Designing a minibinder against a Paracoccaceae thioesterase

Our target is a thioesterase from Paracoccaceae: MDLWRELNNGRTLSIYDMGRLPMARRSGLLAILKRKGWGLTIAGSSVRYRKRIRVFDKIEMRSRALCAEARFMYLEQSMWVKGTCAGHALYRTAVTNADGLVPIENLRAELNPNTPLPPIPEWVAAWITAEDLRPWPPMQDTP

We start from this 65-residue minibinder: MKIKLVIDVIDIYKRNKKTGKKEQIKRFQGLPVDEELFEKVKEVLLEAEDDDDEFKLVFTLKEKR

This is the structural model for those sequences.
Amino acid sequence: MDLWRELNNGRTLSIYDMGRLPMARRSGLLAILKRKGWGLTIAGSSVRYRKRIRVFDKIEMRSRALCAEARFMYLEQSMWVKGTCAGHALYRTAVTNADGLVPIENLRAELNPNTPLPPIPEWVAAWITAEDLRPWPPMQDTP
Amino acid sequence: MKIKLVIDVIDIYKRNKKTGKKEQIKRFQGLPVDEELFEKVKEVLLEAEDDDDEFKLVFTLKEKR
Repeated sequence: MDLWRELNNGRTLSIYDMGRLPMARRSGLLAILKRKGWGLTIAGSSVRYRKRIRVFDKIEMRSRALCAEARFMYLEQSMWVKGTCAGHALYRTAVTNADGLVPIENLRAELNPNTPLPPIPEWVAAWITAEDLRPWPPMQDTP
Repeated sequence: MKIKLVIDVIDIYKRNKKTGKKEQIKRFQGLPVDEELFEKVKEVLLEAEDDDDEFKLVFTLKEKR
């Protein structure tokens, strides 16, 4: 059995977290969150692991806002090592304050109130549908 | 035996979309990846005031002792 060295899933999520900062800066989101005292909370994610990441790898993150709905903004991120994609993530995010959820309409009023929302890609819409079917609380059915 | 990898270096690059000027503006090395480091990275990005600047983070890994 070969011992293999790889980035664990917890460290990968930390890289995705920091990788969102450049996108948040260029969109104006980072400045608004600071000014309004708003937080950005991860409400859900779908993470795909395609290539092992090893010691001394240099990881370049690519991140973009993909679409939004009334309560959530959806972000897409990918990890790149030596020009090859190693992973991909969809993040369902929410803006929050001391009272709870801040509707995306309120965020858009601060950023670009006249820009129409982009259409939700089919694969994201399917993911949203699957999430709507997930029971809460979980595991209340007979095994 | 299980070997854990951690983030050793975070390099922050800036490129201006209009001029094409590119530079490394910050390096964090040897720091634990926690809320304090996250806030320091945010501060670096917020200090840049040119709306035409875009940023890229590059992460370098090492073995945890």

The site has a helical face, where target I15, M18, L21 and P22 form a nonpolar patch beside R25, and a strand running from target F56 to M61. The binder lays its helix against the former and pairs its third strand with the latter. Every structure and change in binding here is computed, with nothing measured. Each mutant is built on the best design so far, the incumbent.

We begin with L37V and F38L in the binder's helix. Both original residues touch target M18, and the phenylalanine also reaches target D17 and L21. For this mutant, predicted binding deteriorates sharply. No reliable placement on the target emerges. Perhaps the smaller side chains leave the patch poorly covered.

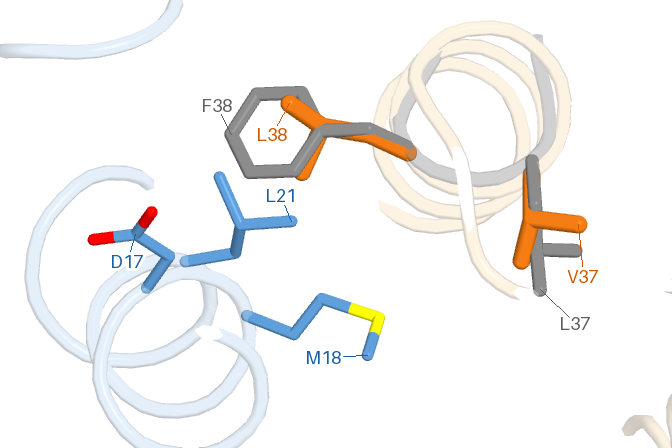
Here are L37V and F38L by target D17, M18 and L21, with old side chains gray, new ones orange and target residues blue. In every panel, a dashed line is a polar contact in that particular model; the description keeps to bonds found in a majority of the models.

Next come L5V and I10R in the first strand. Binder L5 rests against target E6, L7, R54 and V55, and binder I10 against target M18. Binding drops steeply, per the model. The valine only grazes target R11, and the arginine finds no lasting partner. A charge beside the nonpolar patch may be costly.

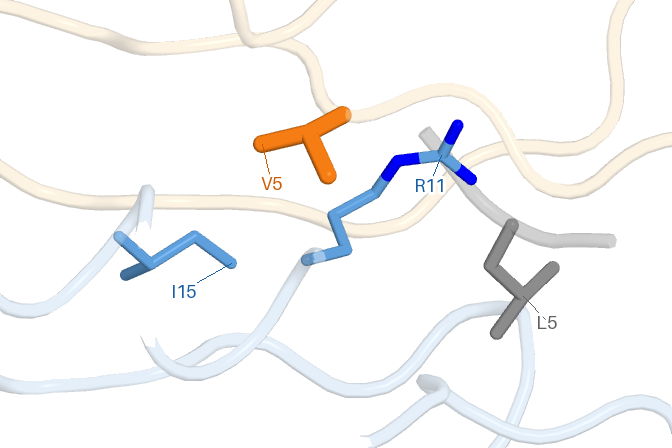
This is L5V near target R11 and I15, with the old binder laid onto the new pose.

Now take K22Y and T60S. Binder K22, in the second strand, has no regular contact, while T60, in the third, skims target F56, D57 and K58. With these mutations, predicted affinity falls. The tyrosine stays unengaged, the serine leaves target F56, and binder L61 loses its backbone hydrogen bond to target D57. Serine favors strands less than threonine does, which might weaken the pairing.

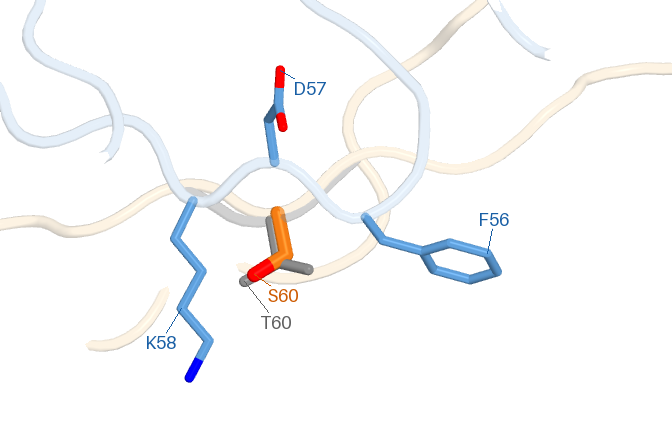
We see T60S beside target F56, D57 and K58.

L5A shortens the leucine lying on target E6, L7, R54 and V55, while D50N neutralizes a loop residue that brushes target R25. Benchmarked against the incumbent, this mutant ranks about equally for predicted binding. The alanine keeps only target V55, and the asparagine still brushes target R25. So the leucine looks dispensable, which casts suspicion on I10R earlier.

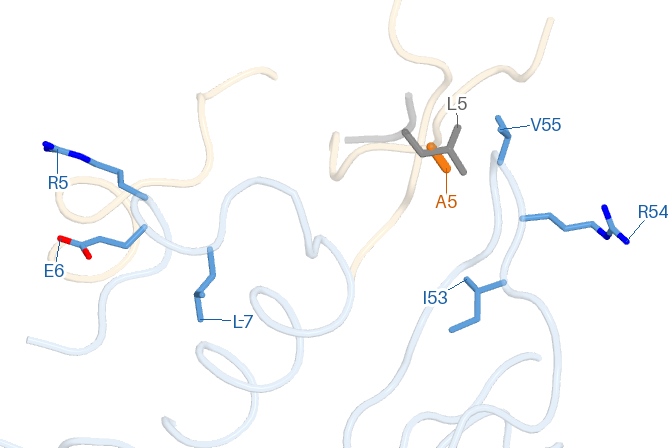
L5A appears with target E6, L7, R54 and V55.

Consider A48S and L57I. The backbone of binder A48, in a loop, hydrogen-bonds to target R25, and binder L57, in the third strand, touches target M18 and P22. Predicted affinity afterward is essentially unchanged. The serine bonds to target R25, as do the backbones of binder D50 and D51, but the isoleucine gives up target M18. Gains and losses may cancel.

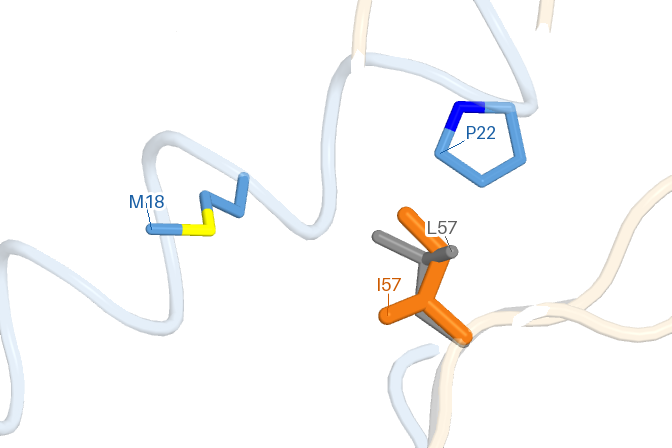
Here is L57I with target M18 and P22.

I3Y alters a loop residue that skims target R5 and E6, and V41K a helix residue seated on target L21. Grafting them onto the incumbent greatly loosens its predicted grip. The model finds no convincing bound arrangement. Pressing a charged lysine against leucine is a plausible cause, although the tyrosine could contribute.

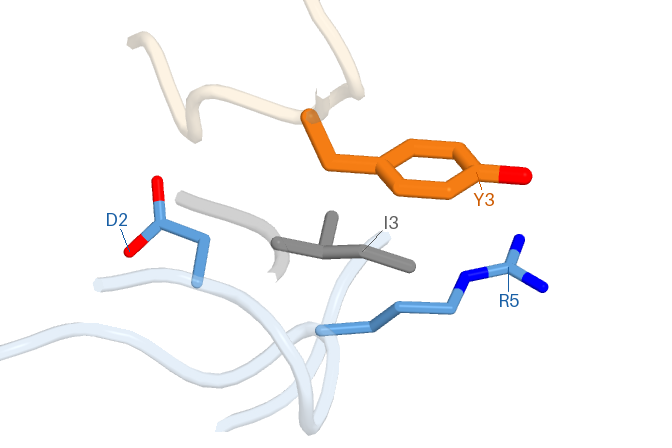
This view shows I3Y near target D2 and R5.

Now we combine I3K, at that light contact with target R5 and E6, and A48S, at the backbone bond to target R25. For this mutant, predicted binding improves, and it becomes the incumbent. The lysine just grazes target E6. The serine holds target R25 through both backbone and side chain, and the backbone of binder D50 joins in. Those bonds may help, but A48S brought no net gain alongside L57I, so neither mutation earns sole credit.

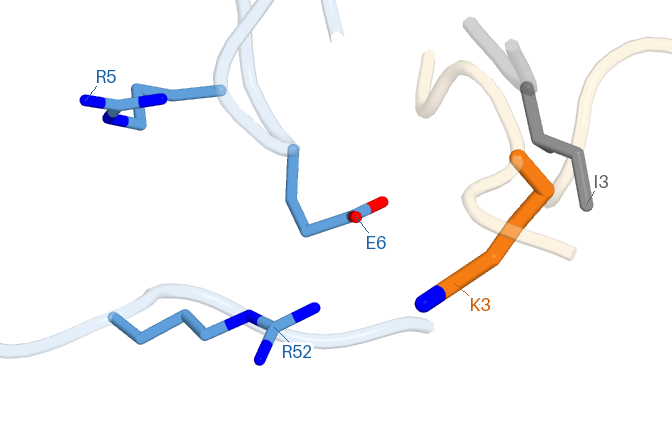
I3K is shown with target R5, E6 and R52.

Carrying both forward, we add L37I and F55I. Binder L37 leans on target M18, and F55, in the third strand, on target R25. Binding drops, per the model. Binder I37 hardly reaches the methionine, while I55 meets target P22 and R25. Isoleucine's branching may fit the helix poorly, or the arginine may prefer a flat aromatic ring.

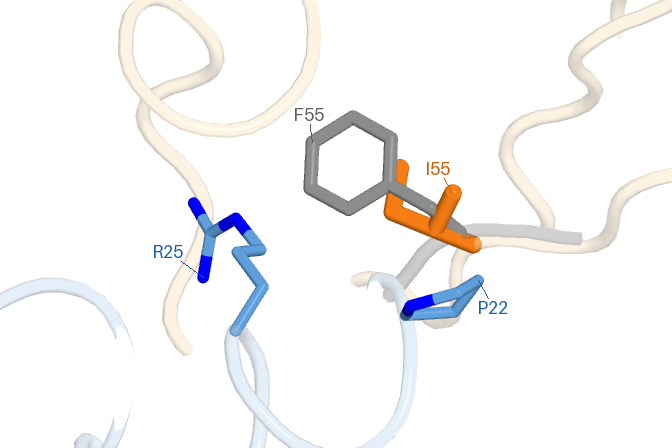
We see F55I beside target P22 and R25.

D51P changes a loop residue with no stable partner, and V58I enlarges a third-strand residue lying against target K58. With this pair, predicted affinity rises, so both stay in the new incumbent. The isoleucine spans target K58 and E60, and binder V33 settles against target L13. The proline remains unengaged. Broader packing, a stiffer loop, or both could be responsible.

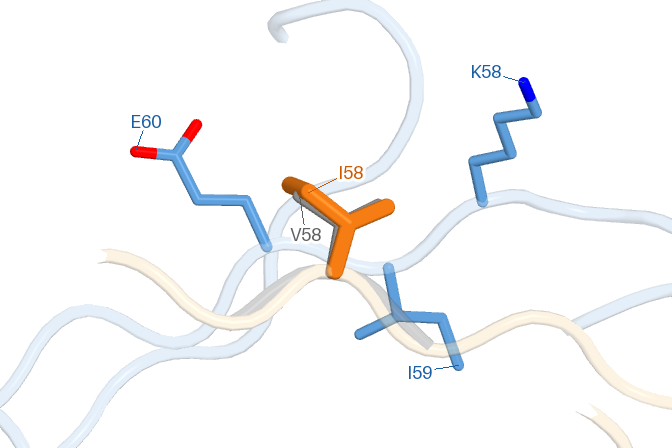
Here is V58I along target K58, I59 and E60.

Next are D34P and L37R. Binder D34, just before the helix, brushes target R11 and L13, and binder L37 sits on target M18. Benchmarked against the incumbent, the mutant ranks lower for predicted binding. The proline skims target S14, the arginine scarcely meets target M18, and binder V41 loses that methionine. Thinner nonpolar cover is a likely reason.

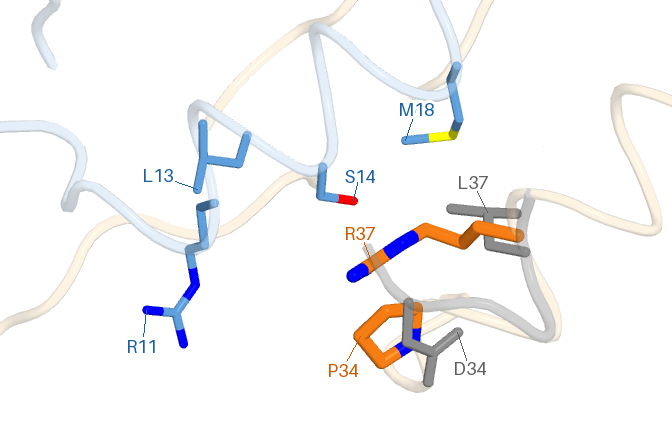
D34P and L37R appear with target R11, L13, S14 and M18.

L37Y revisits that contact with target M18, together with L61H in the third strand, where the leucine touches target I53 and I59. Predicted affinity afterward is greatly reduced. The tyrosine only grazes the methionine. The histidine keeps the backbone bond to target F56 but trades target I53 for L7. Both spots may suit leucine better than a more polar ring.

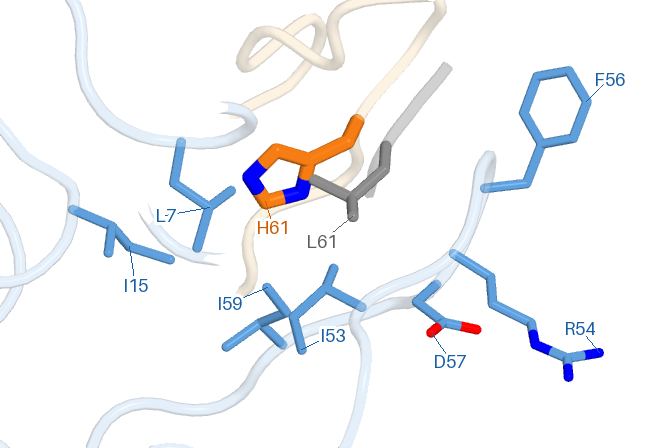
This is L61H among target L7, I53, F56 and I59.

Take L5M and E35R. Binder L5 now rests on target R54 and V55, while binder E35, in the helix, skims target R11 and L13. Grafting these on leaves the predicted grip about the same. Methionine keeps the leucine's partners and the arginine has none, so presumably little of importance changes.

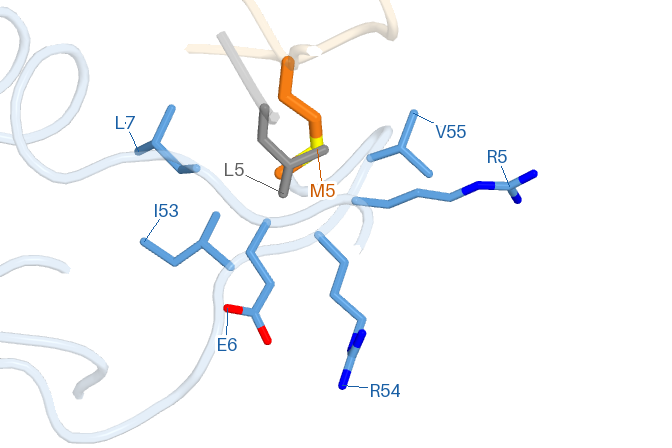
We see L5M next to target R54 and V55.

V33E and D34T change the loop before the helix. Binder V33 touches target L13 and M18 and shares a backbone bond with that leucine, while binder D34 brushes target R11 and L13. For this mutant, predicted binding persists roughly unchanged. The glutamate exchanges the valine's contacts for a salt bridge to target R11, which may compensate. The threonine has no lasting partner.

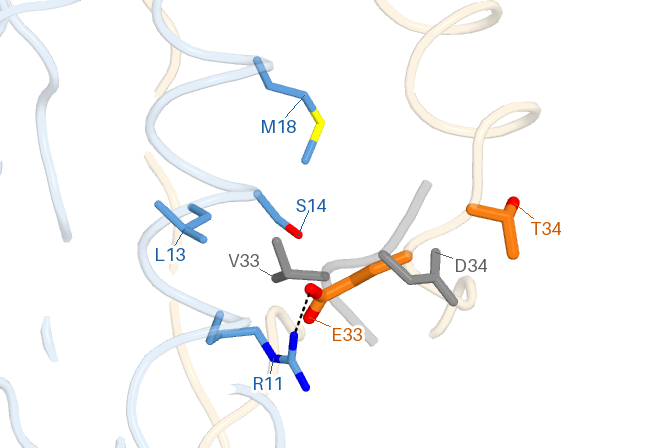
Here are V33E and D34T near target R11, L13 and M18.

Now we try K42R and K56F. Binder K42 reaches from the helix to target L21 and L30, and binder K56 from the third strand to target E60. Binding drops sharply, per the model. The arginine keeps the same partners, but the phenylalanine only skims target P22 and E60. Losing a positive charge near that glutamate may matter, though neither mutation is tested alone.

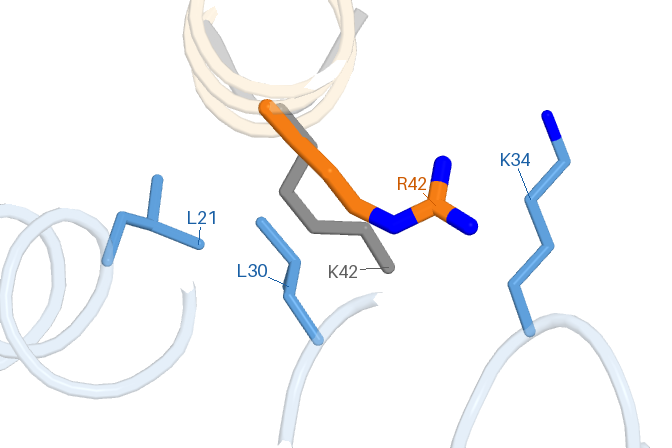
K42R is shown with target L21, L30 and K34.

K42W replaces the same lysine on target L21 and L30, alongside F59E. Binder F59, in the third strand, nestles among target I15, M18, I59 and M61. With these mutations, predicted affinity falls a long way. The tryptophan meets target W4 and L30. The glutamate retains the backbone bond to target I59 but none of the ring's packing, suggesting that strand pairing cannot make up for an unfilled nonpolar pocket.

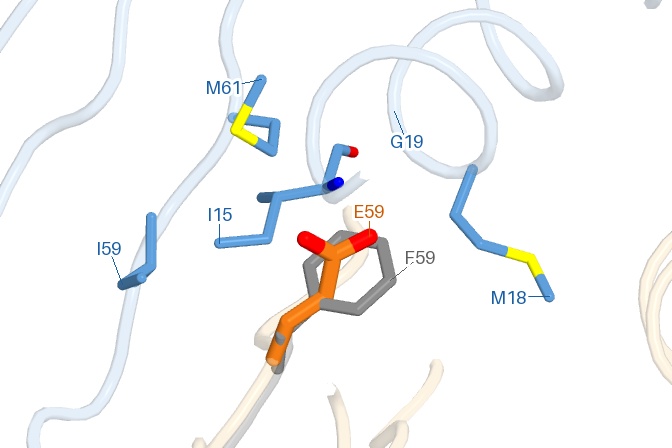
This is F59E amid target I15, M18, I59 and M61.

Consider F38W and F55T. Binder F38 currently covers target L13, M18 and L21, and binder F55 lies against target R25. Benchmarked against the incumbent, this mutant ranks far lower for predicted binding. The tryptophan touches target D17 and M18, and the threonine hydrogen-bonds to target R25. Binder V41, K42 and L45 all shed contacts, so the larger ring may be displacing the helix.

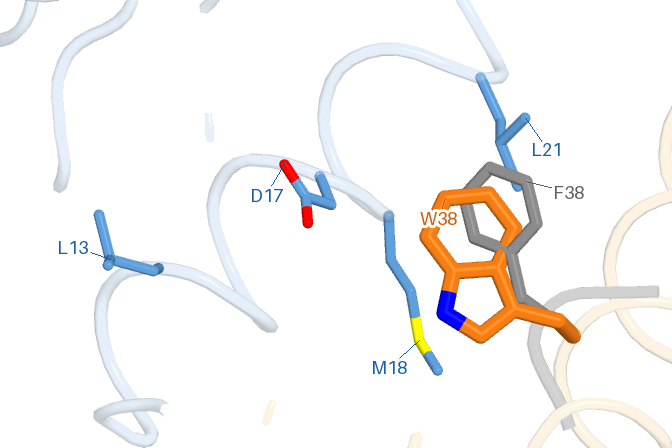
F38W appears with target L13, D17, M18 and L21.

L5E and L57Y replace leucines, the first touching target R54 and V55, the second target P22. Predicted affinity afterward is much reduced. The glutamate disengages. The tyrosine lies across target M18, G19 and P22, bonding to the methionine's backbone, while binder I7 loses target I15 and binder F59 loses target M61. Its bulk may disturb the neighboring packing.

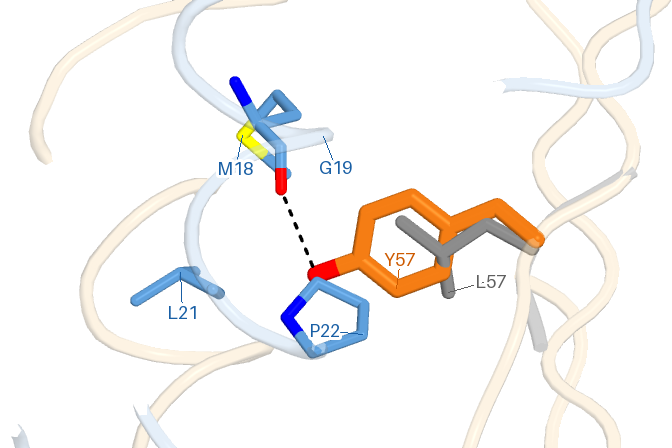
We see L57Y against target M18, G19, L21 and P22.

L37Q makes the residue on target M18 polar, and T60E charges one now resting on target F56. Grafting them onto the incumbent loosens its predicted grip. The glutamine still meets the methionine, the glutamate shifts to target K58, and binder V33 stops packing against target L13. A polar amide may be a poorer partner for methionine, or the strand may miss its threonine.

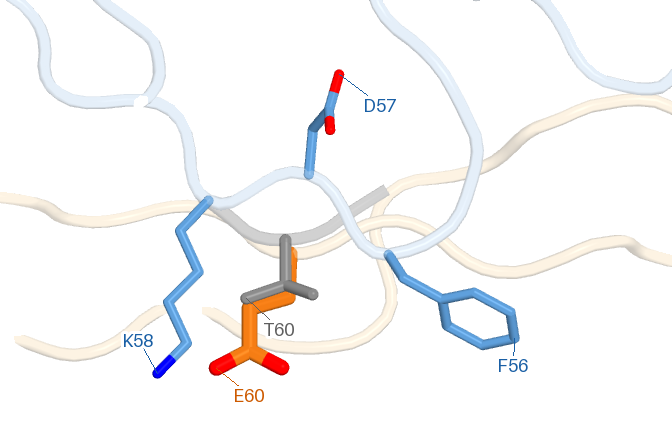
Here is T60E beside target F56, D57 and K58.

The best design overall carries I3K, A48S, D51P and V58I. Its interface is confidently modelled, and it is predicted to bind far better than the start: MKKKLVIDVIDIYKRNKKTGKKEQIKRFQGLPVDEELFEKVKEVLLESEDPDDEFKLIFTLKEKR

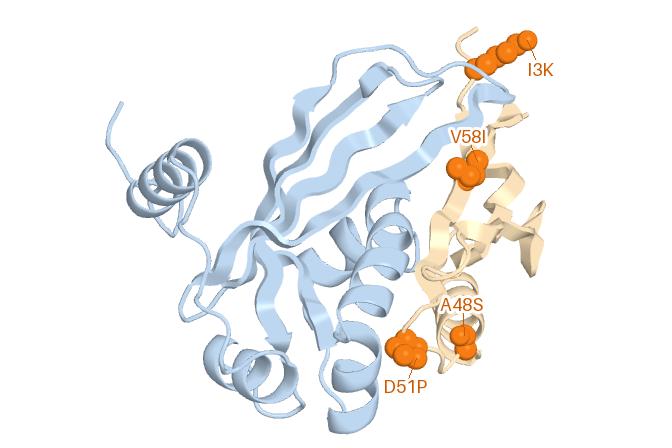
The whole final complex shows the target in pale blue and the binder in pale orange, with side chains changed from the start as orange spheres.

So what does this target want? Because the mutations come in pairs, the lessons for single positions are inferences. The predictions favor closely fitting nonpolar side chains over the patch around target M18: leucine at binder 37, phenylalanine at 38 and 59, and aliphatic residues at 41, 45 and 57. They favor strand pairing through binder F59 and L61, supported by lysine at 56, isoleucine at 58 and threonine at 60. Around target R25, they favor phenylalanine at binder 55 and a loop offering hydrogen bonds from 48 and 50.

Binder positions 5, 33 and 35 tolerate some change. The predictions argue against putting charges into the nonpolar patch, enlarging binder 38 or 57, and giving up well-fitted core packing for a new hydrogen bond.